# Side-chain changes in a minibinder against an SH3b domain-containing protein

The target was an SH3b domain-containing protein from Pseudomonadota.

Target sequence: MKKSFFAILFLLMIFSNHVSAQDTEGLFGSIGSNEVNVRVGPGTQYPISWVYKQKYWPVEAVAKHQGWYKIRDIDGEEGWIYGRFFSKTRYGIVYNPKEQTPVNMYKKRDGRRVILRFEHGALVRLRACELDICKVSYGKTKGWMQKKYLLNTQGIPSED

Starting minibinder sequence: MIILIKYENGRYRIYLEYRGDKYEPLGETDDYDEAVRKALEYLKEYPDAIIVFEFNAKERRVA

In silico complex, binder last:
């Protein structure tokens, strides 16, 4: 019942989104400041719905109006931010829901030397992604992380 | 051992957590990039520490 009910509601929302979005895949990016107001509409005259408190939180820009972006976050919530606060810099969220074990960043793609250890929820900059592994950075530290433990990696190109 | 970054009252606070329930404050800043930089400096002393970021990415406004 849950999957059938969810599928019906999901199909209705997808169907509506397909019609309104006209098959636009959004512009992936991140919140570009430490504090960003999200409003119900594209302008300072519209009320604030929430505030992002996490710089580089991943968002997708799904619409644009007069210098404002409509963004959708990983929770599926939508709202408008002033365009200056949208960054095209891509961040991934460290995600390992089945394990309490930290997710490793390795010095090299061979996966042998661990250089940093992250708990679920940390943000890393996505620099390049291949089939099973991404090149990432955390501050000035660069390394490699398994792609399966990173959210928001779609569309990240490989290195040349 | 854990290097914990919390966002509290408009600031990122960095803690060293050991024994699971003891927190030693290491610093604070209002800038995420500076918080990351500080955490990496402390990792030089504690290279096996786990980086934990307690995120509360959204603060909802009451309509």
């Amino acid at each position: 019942m849950k999957k059938s009910f969810f599928a019906i509601l999901f199909l209705l929302m997808i169907f509506s989104n397909h019609v309104s979005a006209q098959d636009t895949e959004g512009l992936f990016g991140s919140i570009g400041s430490n504090e960003v107001n999200v409003r119900v509409g594209p302008g300072t005259q519209y009320p604030i719905s929430w505030v992002y408190k996490q710089k580089y939180w991943p968002v997708e820009a799904v619409a644009k109006h007069q210098g404002w972006y409509k963004i959708r976050d990983i929770d599926g919530e939508e709202g408008w931010i002033y365009g200056r606060f949208f960054s095209k810099t891509r961040y991934g969220i460290v995600y390992n829901p089945k394990e309490q074990t930290p997710v490793n960043m390795y010095k090299k793609r061979d996966g042998r030397r661990v250089i940093l250890r992250f708990e679920h929820g940390a943000l890393v900059r996505l620099r390049a992604c291949e089939l099973d592994i991404c090149k990432v950075s955390y501050g000035k530290t660069k390394g490699w992380m398994q792609k399966k433990y990173l959210l928001n990696t779609q569309g990240i190109p490989s290195e040349d | 051992m854990i290097i914990l970054i919390k966002y509290e009252n408009g600031r990122y606070r960095i803690y060293l957590e050991y024994r699971g329930d003891k927190y030693e404050p290491l610093g604070e800043t209002d800038d995420y990039d500076e918080a990351v930089r500080k955490a990496l400096e402390y990792l030089k002393e504690y290279p096996d520490a786990i980086i934990v970021f307690e995120f509360n990415a959204k603060e909802r406004r009451v309509a």

All structures and effects described here were computed, and none was confirmed by experiment.

## The C-terminal loop, helix and fourth strand

When it came to F55E with E59V, predicted binding became far worse than that of the starting design, which served as the baseline. Both mutations lay in the binder's C-terminal loop. Phe55 had made no stable contact, whereas Glu59 had paired its backbone with target Val51 and formed a salt bridge with target Lys53. Valine cannot supply that charge, but the mutant had no reliable docked structure, so neither mutation could be singled out.

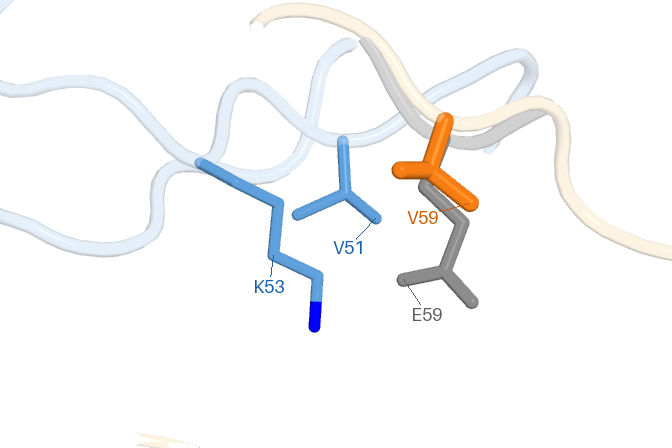
E59V beside target Val51 and Lys53, with the old side chain gray, the new one orange and target residues blue. The close-ups each come from a single predicted structure, whose polar contacts are dashed; the text follows the consensus of the predictions, so the two can differ.

With L40Q and V52L introduced, the predicted verdict was severe impairment. Leu40, on the binder's helix, had rested against target Leu116, Tyr138 and Thr141, and Val52, on its fourth strand, against target Glu119. The mutant could not be placed with confidence. A polar glutamine plausibly suited that largely hydrophobic patch poorly, although the bulkier Leu52 may have contributed.

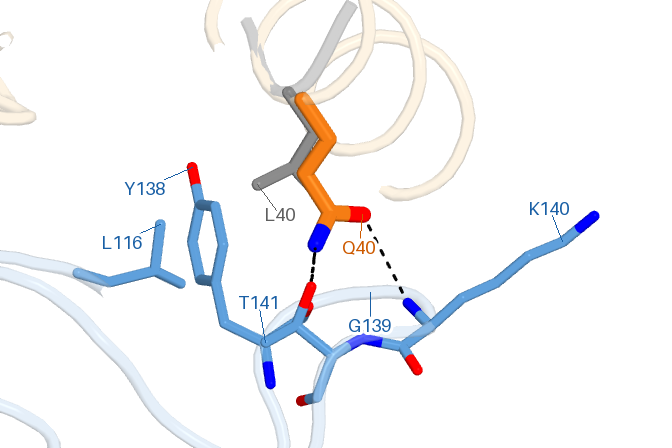
L40Q with target Leu116, Tyr138 and Thr141.

When Y32W and I51A went ahead, the baseline remained the better predicted binder. On the binder's helix, Trp32 preserved the tyrosine's backbone hydrogen bond to target Asn34 and its packing on target Gln54, Lys55 and Tyr56. On the fourth strand, Ile51 had lain against target Leu116, Phe118 and Tyr138 while pairing its backbone with target Arg117 and Glu119. Ala51 kept only the bond to Arg117, and binder Asp48 traded its salt bridge with that arginine for a backbone hydrogen bond. The lost hydrophobic packing seemed the likelier cause.

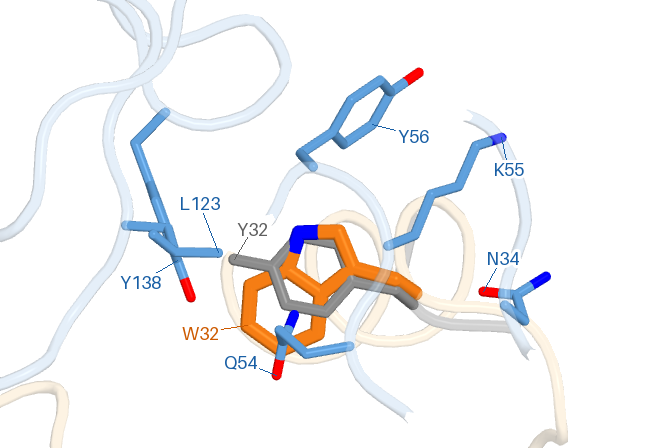
Y32W with target Asn34, Gln54, Lys55 and Tyr56.

The modelled affinity conferred by Y7F with I50F trailed that of the baseline. Phe7, on the binder's first strand, still leaned on target Lys53. Phe50 retained the isoleucine's contacts with target Pro102, Arg117 and Glu119, but not Phe118. Binder Ile51 also slipped off target Leu116, and binder Asp48 again lost its salt bridge, suggesting that the ring fitted less well along this strand.

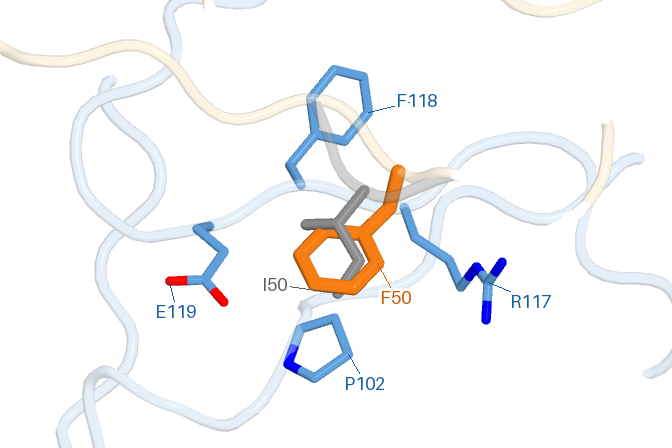
I50F with target Pro102, Arg117, Phe118 and Glu119.

Predicted binding by the E59L mutant fell far behind that of the baseline, and no dependable complex emerged. This mutation isolated the binder's Glu59. Leucine can still make backbone hydrogen bonds, so the loss of the salt bridge to target Lys53 was a reasonable explanation.

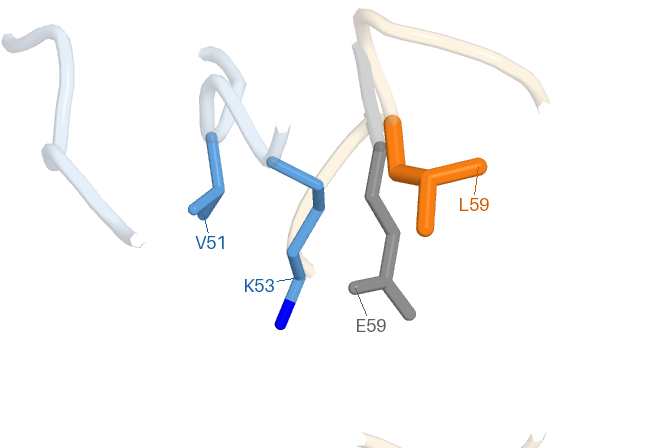
E59L beside target Val51 and Lys53.

Y32L could be called a heavy loser for predicted binding. The binder's tyrosine had spread across target Gln54, Lys55 and Tyr56, but with leucine the binding mode became uncertain. Since tryptophan had retained these contacts, the site appeared to need a broad aromatic face more than hydrophobicity alone.

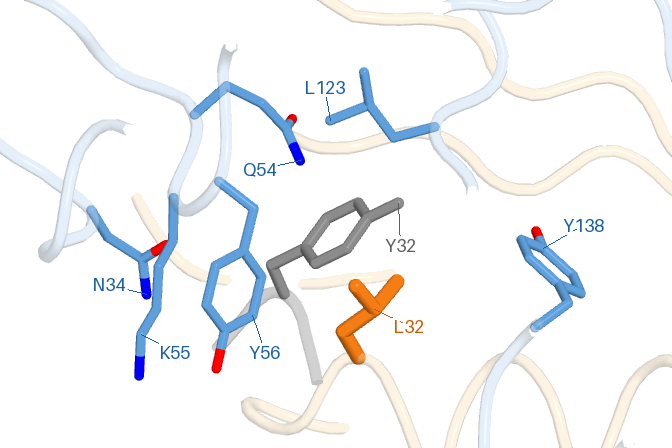
Y32L with target Asn34, Gln54, Lys55 and Tyr56.

As for K58L, computed binding became much worse. The binder's Lys58 had laid its chain along target Trp50 and Tyr52 and formed salt bridges with target Asp73, Asp75 and Glu77. Leu58 held no lasting contact, and binder Ile50 and Ile51 also lost some packing. Lysine probably suited this site because it combines a nonpolar stem for the rings with a positive tip for the acids.

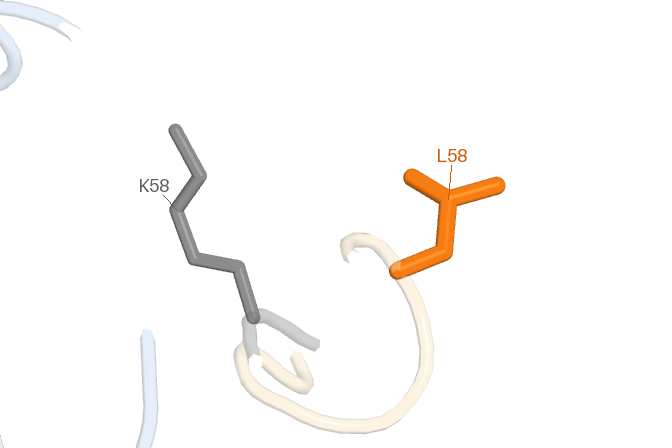
K58L, with the old binder laid onto the new pose and no target residue near enough to draw.

Once Y12Q, Y32S, I51H and E59Y were introduced together, the predicted verdict was a large impairment, with no trustworthy docking. Tyr12, on the binder's second strand, had only grazed the target. The other mutations removed the ring at 32, put a polar group into the hydrophobic contact at 51 and took away the charge at 59. Any of these might have been enough.

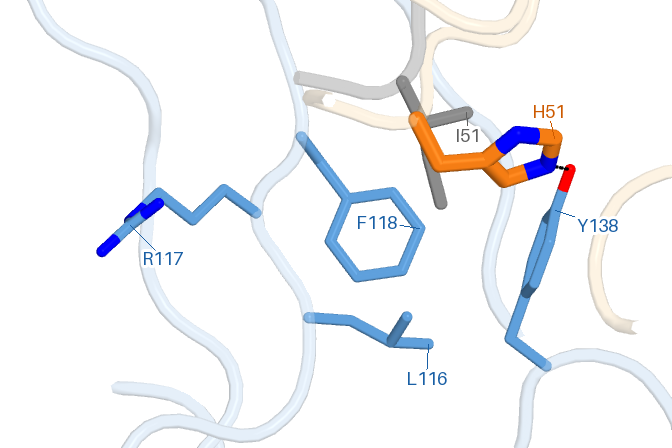
I51H with target Leu116, Arg117, Phe118 and Tyr138.

When F55E and K58L went ahead together, the baseline was by far the better predicted binder, and the mutant's placement was unresolved. Losing the lysine's bridges to the target's acidic cluster had already been costly alone. Glutamate at binder position 55 offered no rescue, but its own effect remained unknown.

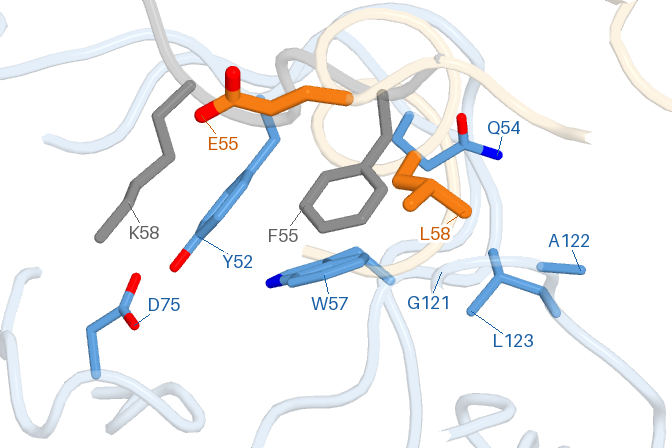
K58L and F55E laid onto the earlier design's pose, with target Tyr52, Gln54, Trp57 and Asp75.

## The helix face and the surroundings of target Gln54

The predicted affinity conferred by R37E with A57P exceeded that of the baseline, and this mutant became the new baseline. On the binder's helix, Arg37 had made no persistent contact, whereas Glu37 packed on target Lys140 and hydrogen-bonded to its backbone. In the loop, Pro57 kept the alanine's backbone bond to target Lys53 and its packing on target Trp57. An acid is a natural neighbor for lysine, and proline may have stiffened the loop in a useful shape, but their contributions were not separated.

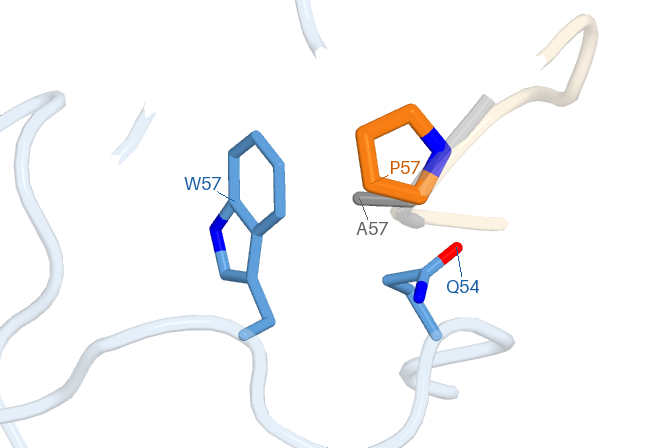
A57P beside target Gln54 and Trp57.

Modelled binding by the F53S mutant surpassed that of the baseline, so this mutation was also carried forward. In the baseline, Phe53 on the binder's fourth strand had packed on target Gln54, while Ser53 sat against target Ala122. Binder Tyr12 now packed on and hydrogen-bonded to Gln54, and binder Phe55 reached target Leu123. Removing the ring apparently let these neighbors settle in, outweighing the lost contacts of binder Tyr7 with target Glu35 and binder Tyr32 with target Lys55.

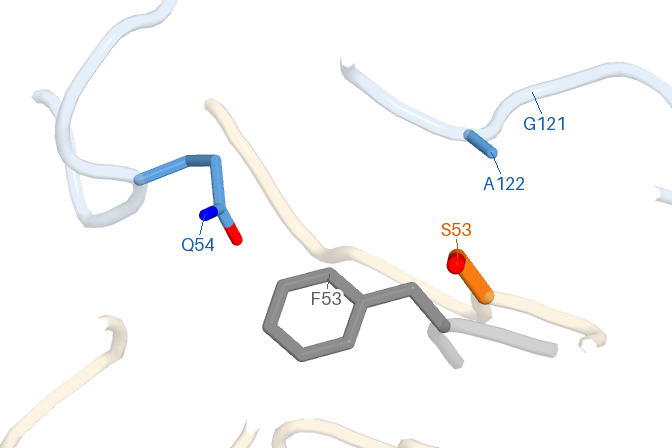
F53S with target Gln54, Gly121 and Ala122.

## The outer strands and loops

The combination of I2N, R13Y, E17T and R61D could be called a winner for predicted binding, and it became the baseline. Positions 2, 13 and 17, on the binder's first two strands, had no stable target contact before or after. Arg61, in the tail, had packed on target Ile48, Ser49 and Val51 and paired its backbone with Ser49, yet Asp61 merely brushed Ser49. The arginine had also lain near the like-charged target Lys53, so relief of repulsion was possible, but the contacts did not clearly explain the gain.

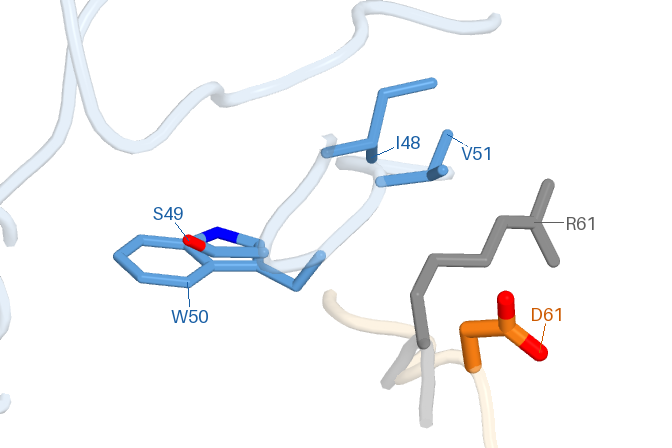
R61D with target Ile48, Ser49, Trp50 and Val51.

When it came to I5Q, A49R, N56I and R60N, predicted binding became far worse. Gln5, on the binder's first strand, gained a hydrogen bond to target Tyr138, while loop positions 49 and 56 contributed little contact in either form. Binder Arg60 had packed on target Trp50 and formed a salt bridge with target Glu77, but the short, neutral Asn60 only skimmed Trp50. Binder Pro47 and Asp48 also released target Arg117, perhaps because of the new positive charge at 49, and binder Glu37 left target Lys140. The damage may have come from several places.

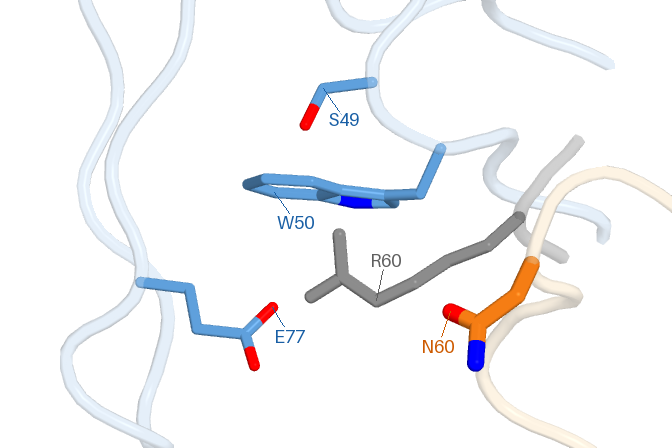
R60N with target Ser49, Trp50 and Glu77.

With Y12I, D30E, F55R and E59I introduced, the predicted verdict was impairment. Binder Ile12 lost the tyrosine's hold on target Gln54, and loop position 30 stayed peripheral. Arg55 exchanged packing on target Gln54 and Leu123 for a salt bridge with target Asp75. Ile59 kept its backbone pairing and packing but lacked the bridge to target Lys53, and binder Tyr7 and Pro57 lost their contacts with that lysine too. Here the complex held without Glu59, so its charge appeared helpful rather than indispensable.

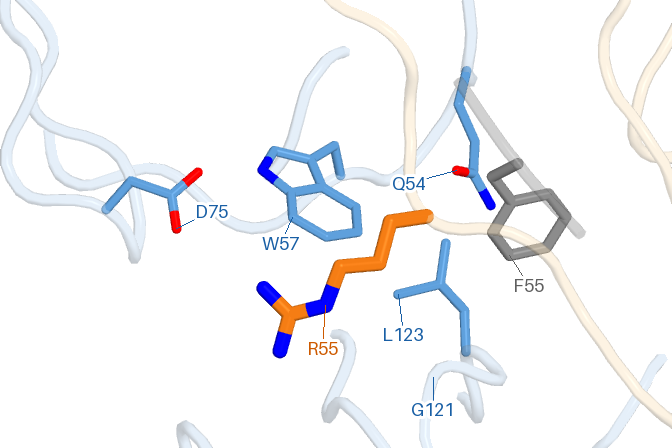
F55R with target Gln54, Trp57, Asp75 and Leu123.

When D31N and P47L went ahead, the baseline stayed the better predicted binder. In the loop before the binder's helix, Asp31 had hydrogen-bonded to target Asn34. Asn31 did not, and neighboring Tyr32 lost its backbone bond to the same residue. In the loop after the helix, Leu47 gave up the proline's backbone bond to target Arg117. Both original residues may have helped position their loops.

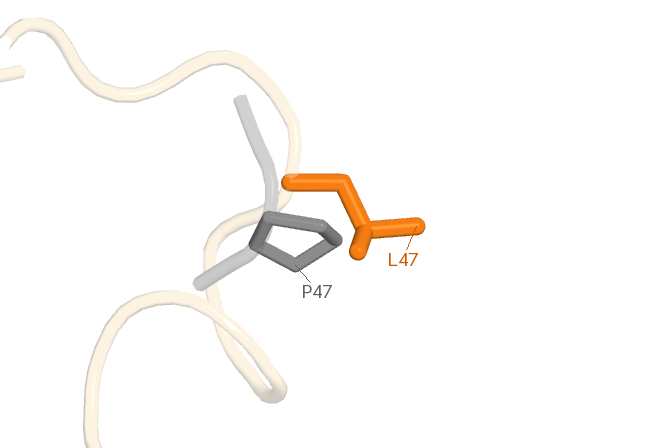
P47L, with no target residue close enough to be shown.

The computed affinity conferred by Y7R, D31Q, E37R and F55K lagged far behind that of the baseline, despite new polar contacts. Binder Arg7 hydrogen-bonded to the backbone of target Asn34 and Lys53, Gln31 kept a bond to Asn34, and Lys55 formed a salt bridge with target Glu119. However, binder Arg37 lost target Lys140, position 55 lost its packing, binder Tyr12 moved from target Gln54 to Asn34, and binder Pro47 released target Arg117. The new bonds apparently could not compensate for this rearrangement.

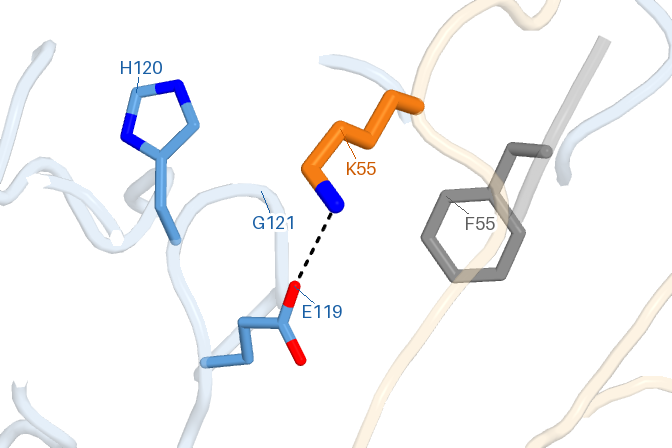
F55K, with the old binder laid onto the new pose, near target Glu119, His120 and Gly121.

## The fourth strand against the target's Leu116 and Phe118

Predicted binding by the I51L mutant resembled that of the baseline, which was retained. Binder Leu51 reproduced the packing on target Leu116, Phe118 and Tyr138 and the backbone pairing with target Arg117 and Glu119. Set beside the mutants containing alanine or histidine, this suggested that hydrophobic bulk mattered more than the branching pattern.

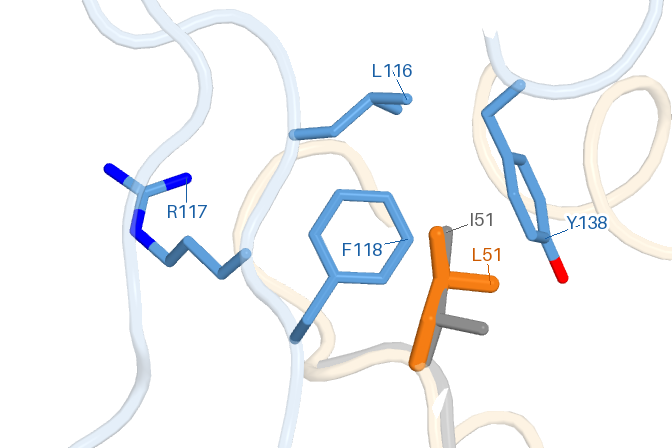
I51L with target Leu116, Arg117, Phe118 and Tyr138.

## What the target favored

The best design carried I2N, R13Y, E17T, R37E, F53S, A57P and R61D. It had a confidently modelled interface and was predicted to bind far better than the starting design.

Final sequence: MNILIKYENGRYYIYLTYRGDKYEPLGETDDYDEAVEKALEYLKEYPDAIIVSEFNPKERDVA

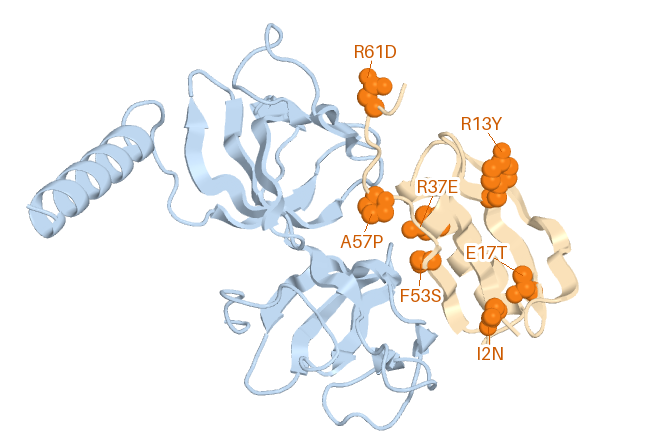
The whole final complex, with the target pale blue, the binder pale orange and side chains that differ from the start as orange spheres.

The predictions favored a binder strand paired with target Arg117 and Glu119, with aliphatic side chains at binder positions 40, 50 and 51 covering the surface around target Leu116, Phe118 and Tyr138. Isoleucine or leucine served at 51, and Pro47 and Asp48 secured the adjacent contact with Arg117. In the C-terminal loop, they favored long basic residues at 58 and 60, facing the target's aromatic rings and acidic cluster, and glutamate at 59, facing target Lys53.

Elsewhere on the binder, they favored an aromatic ring at 32 and a small residue at 53, with Tyr12 and Phe55 packed around target Gln54. Glu37 and Pro57 were supported only as a pair. The changes to avoid were leucine at 32, 58 or 59 and, on the less direct evidence of combined mutations, polar residues at 40 or 51, alanine at 51, a ring at 50 and a charge at 55.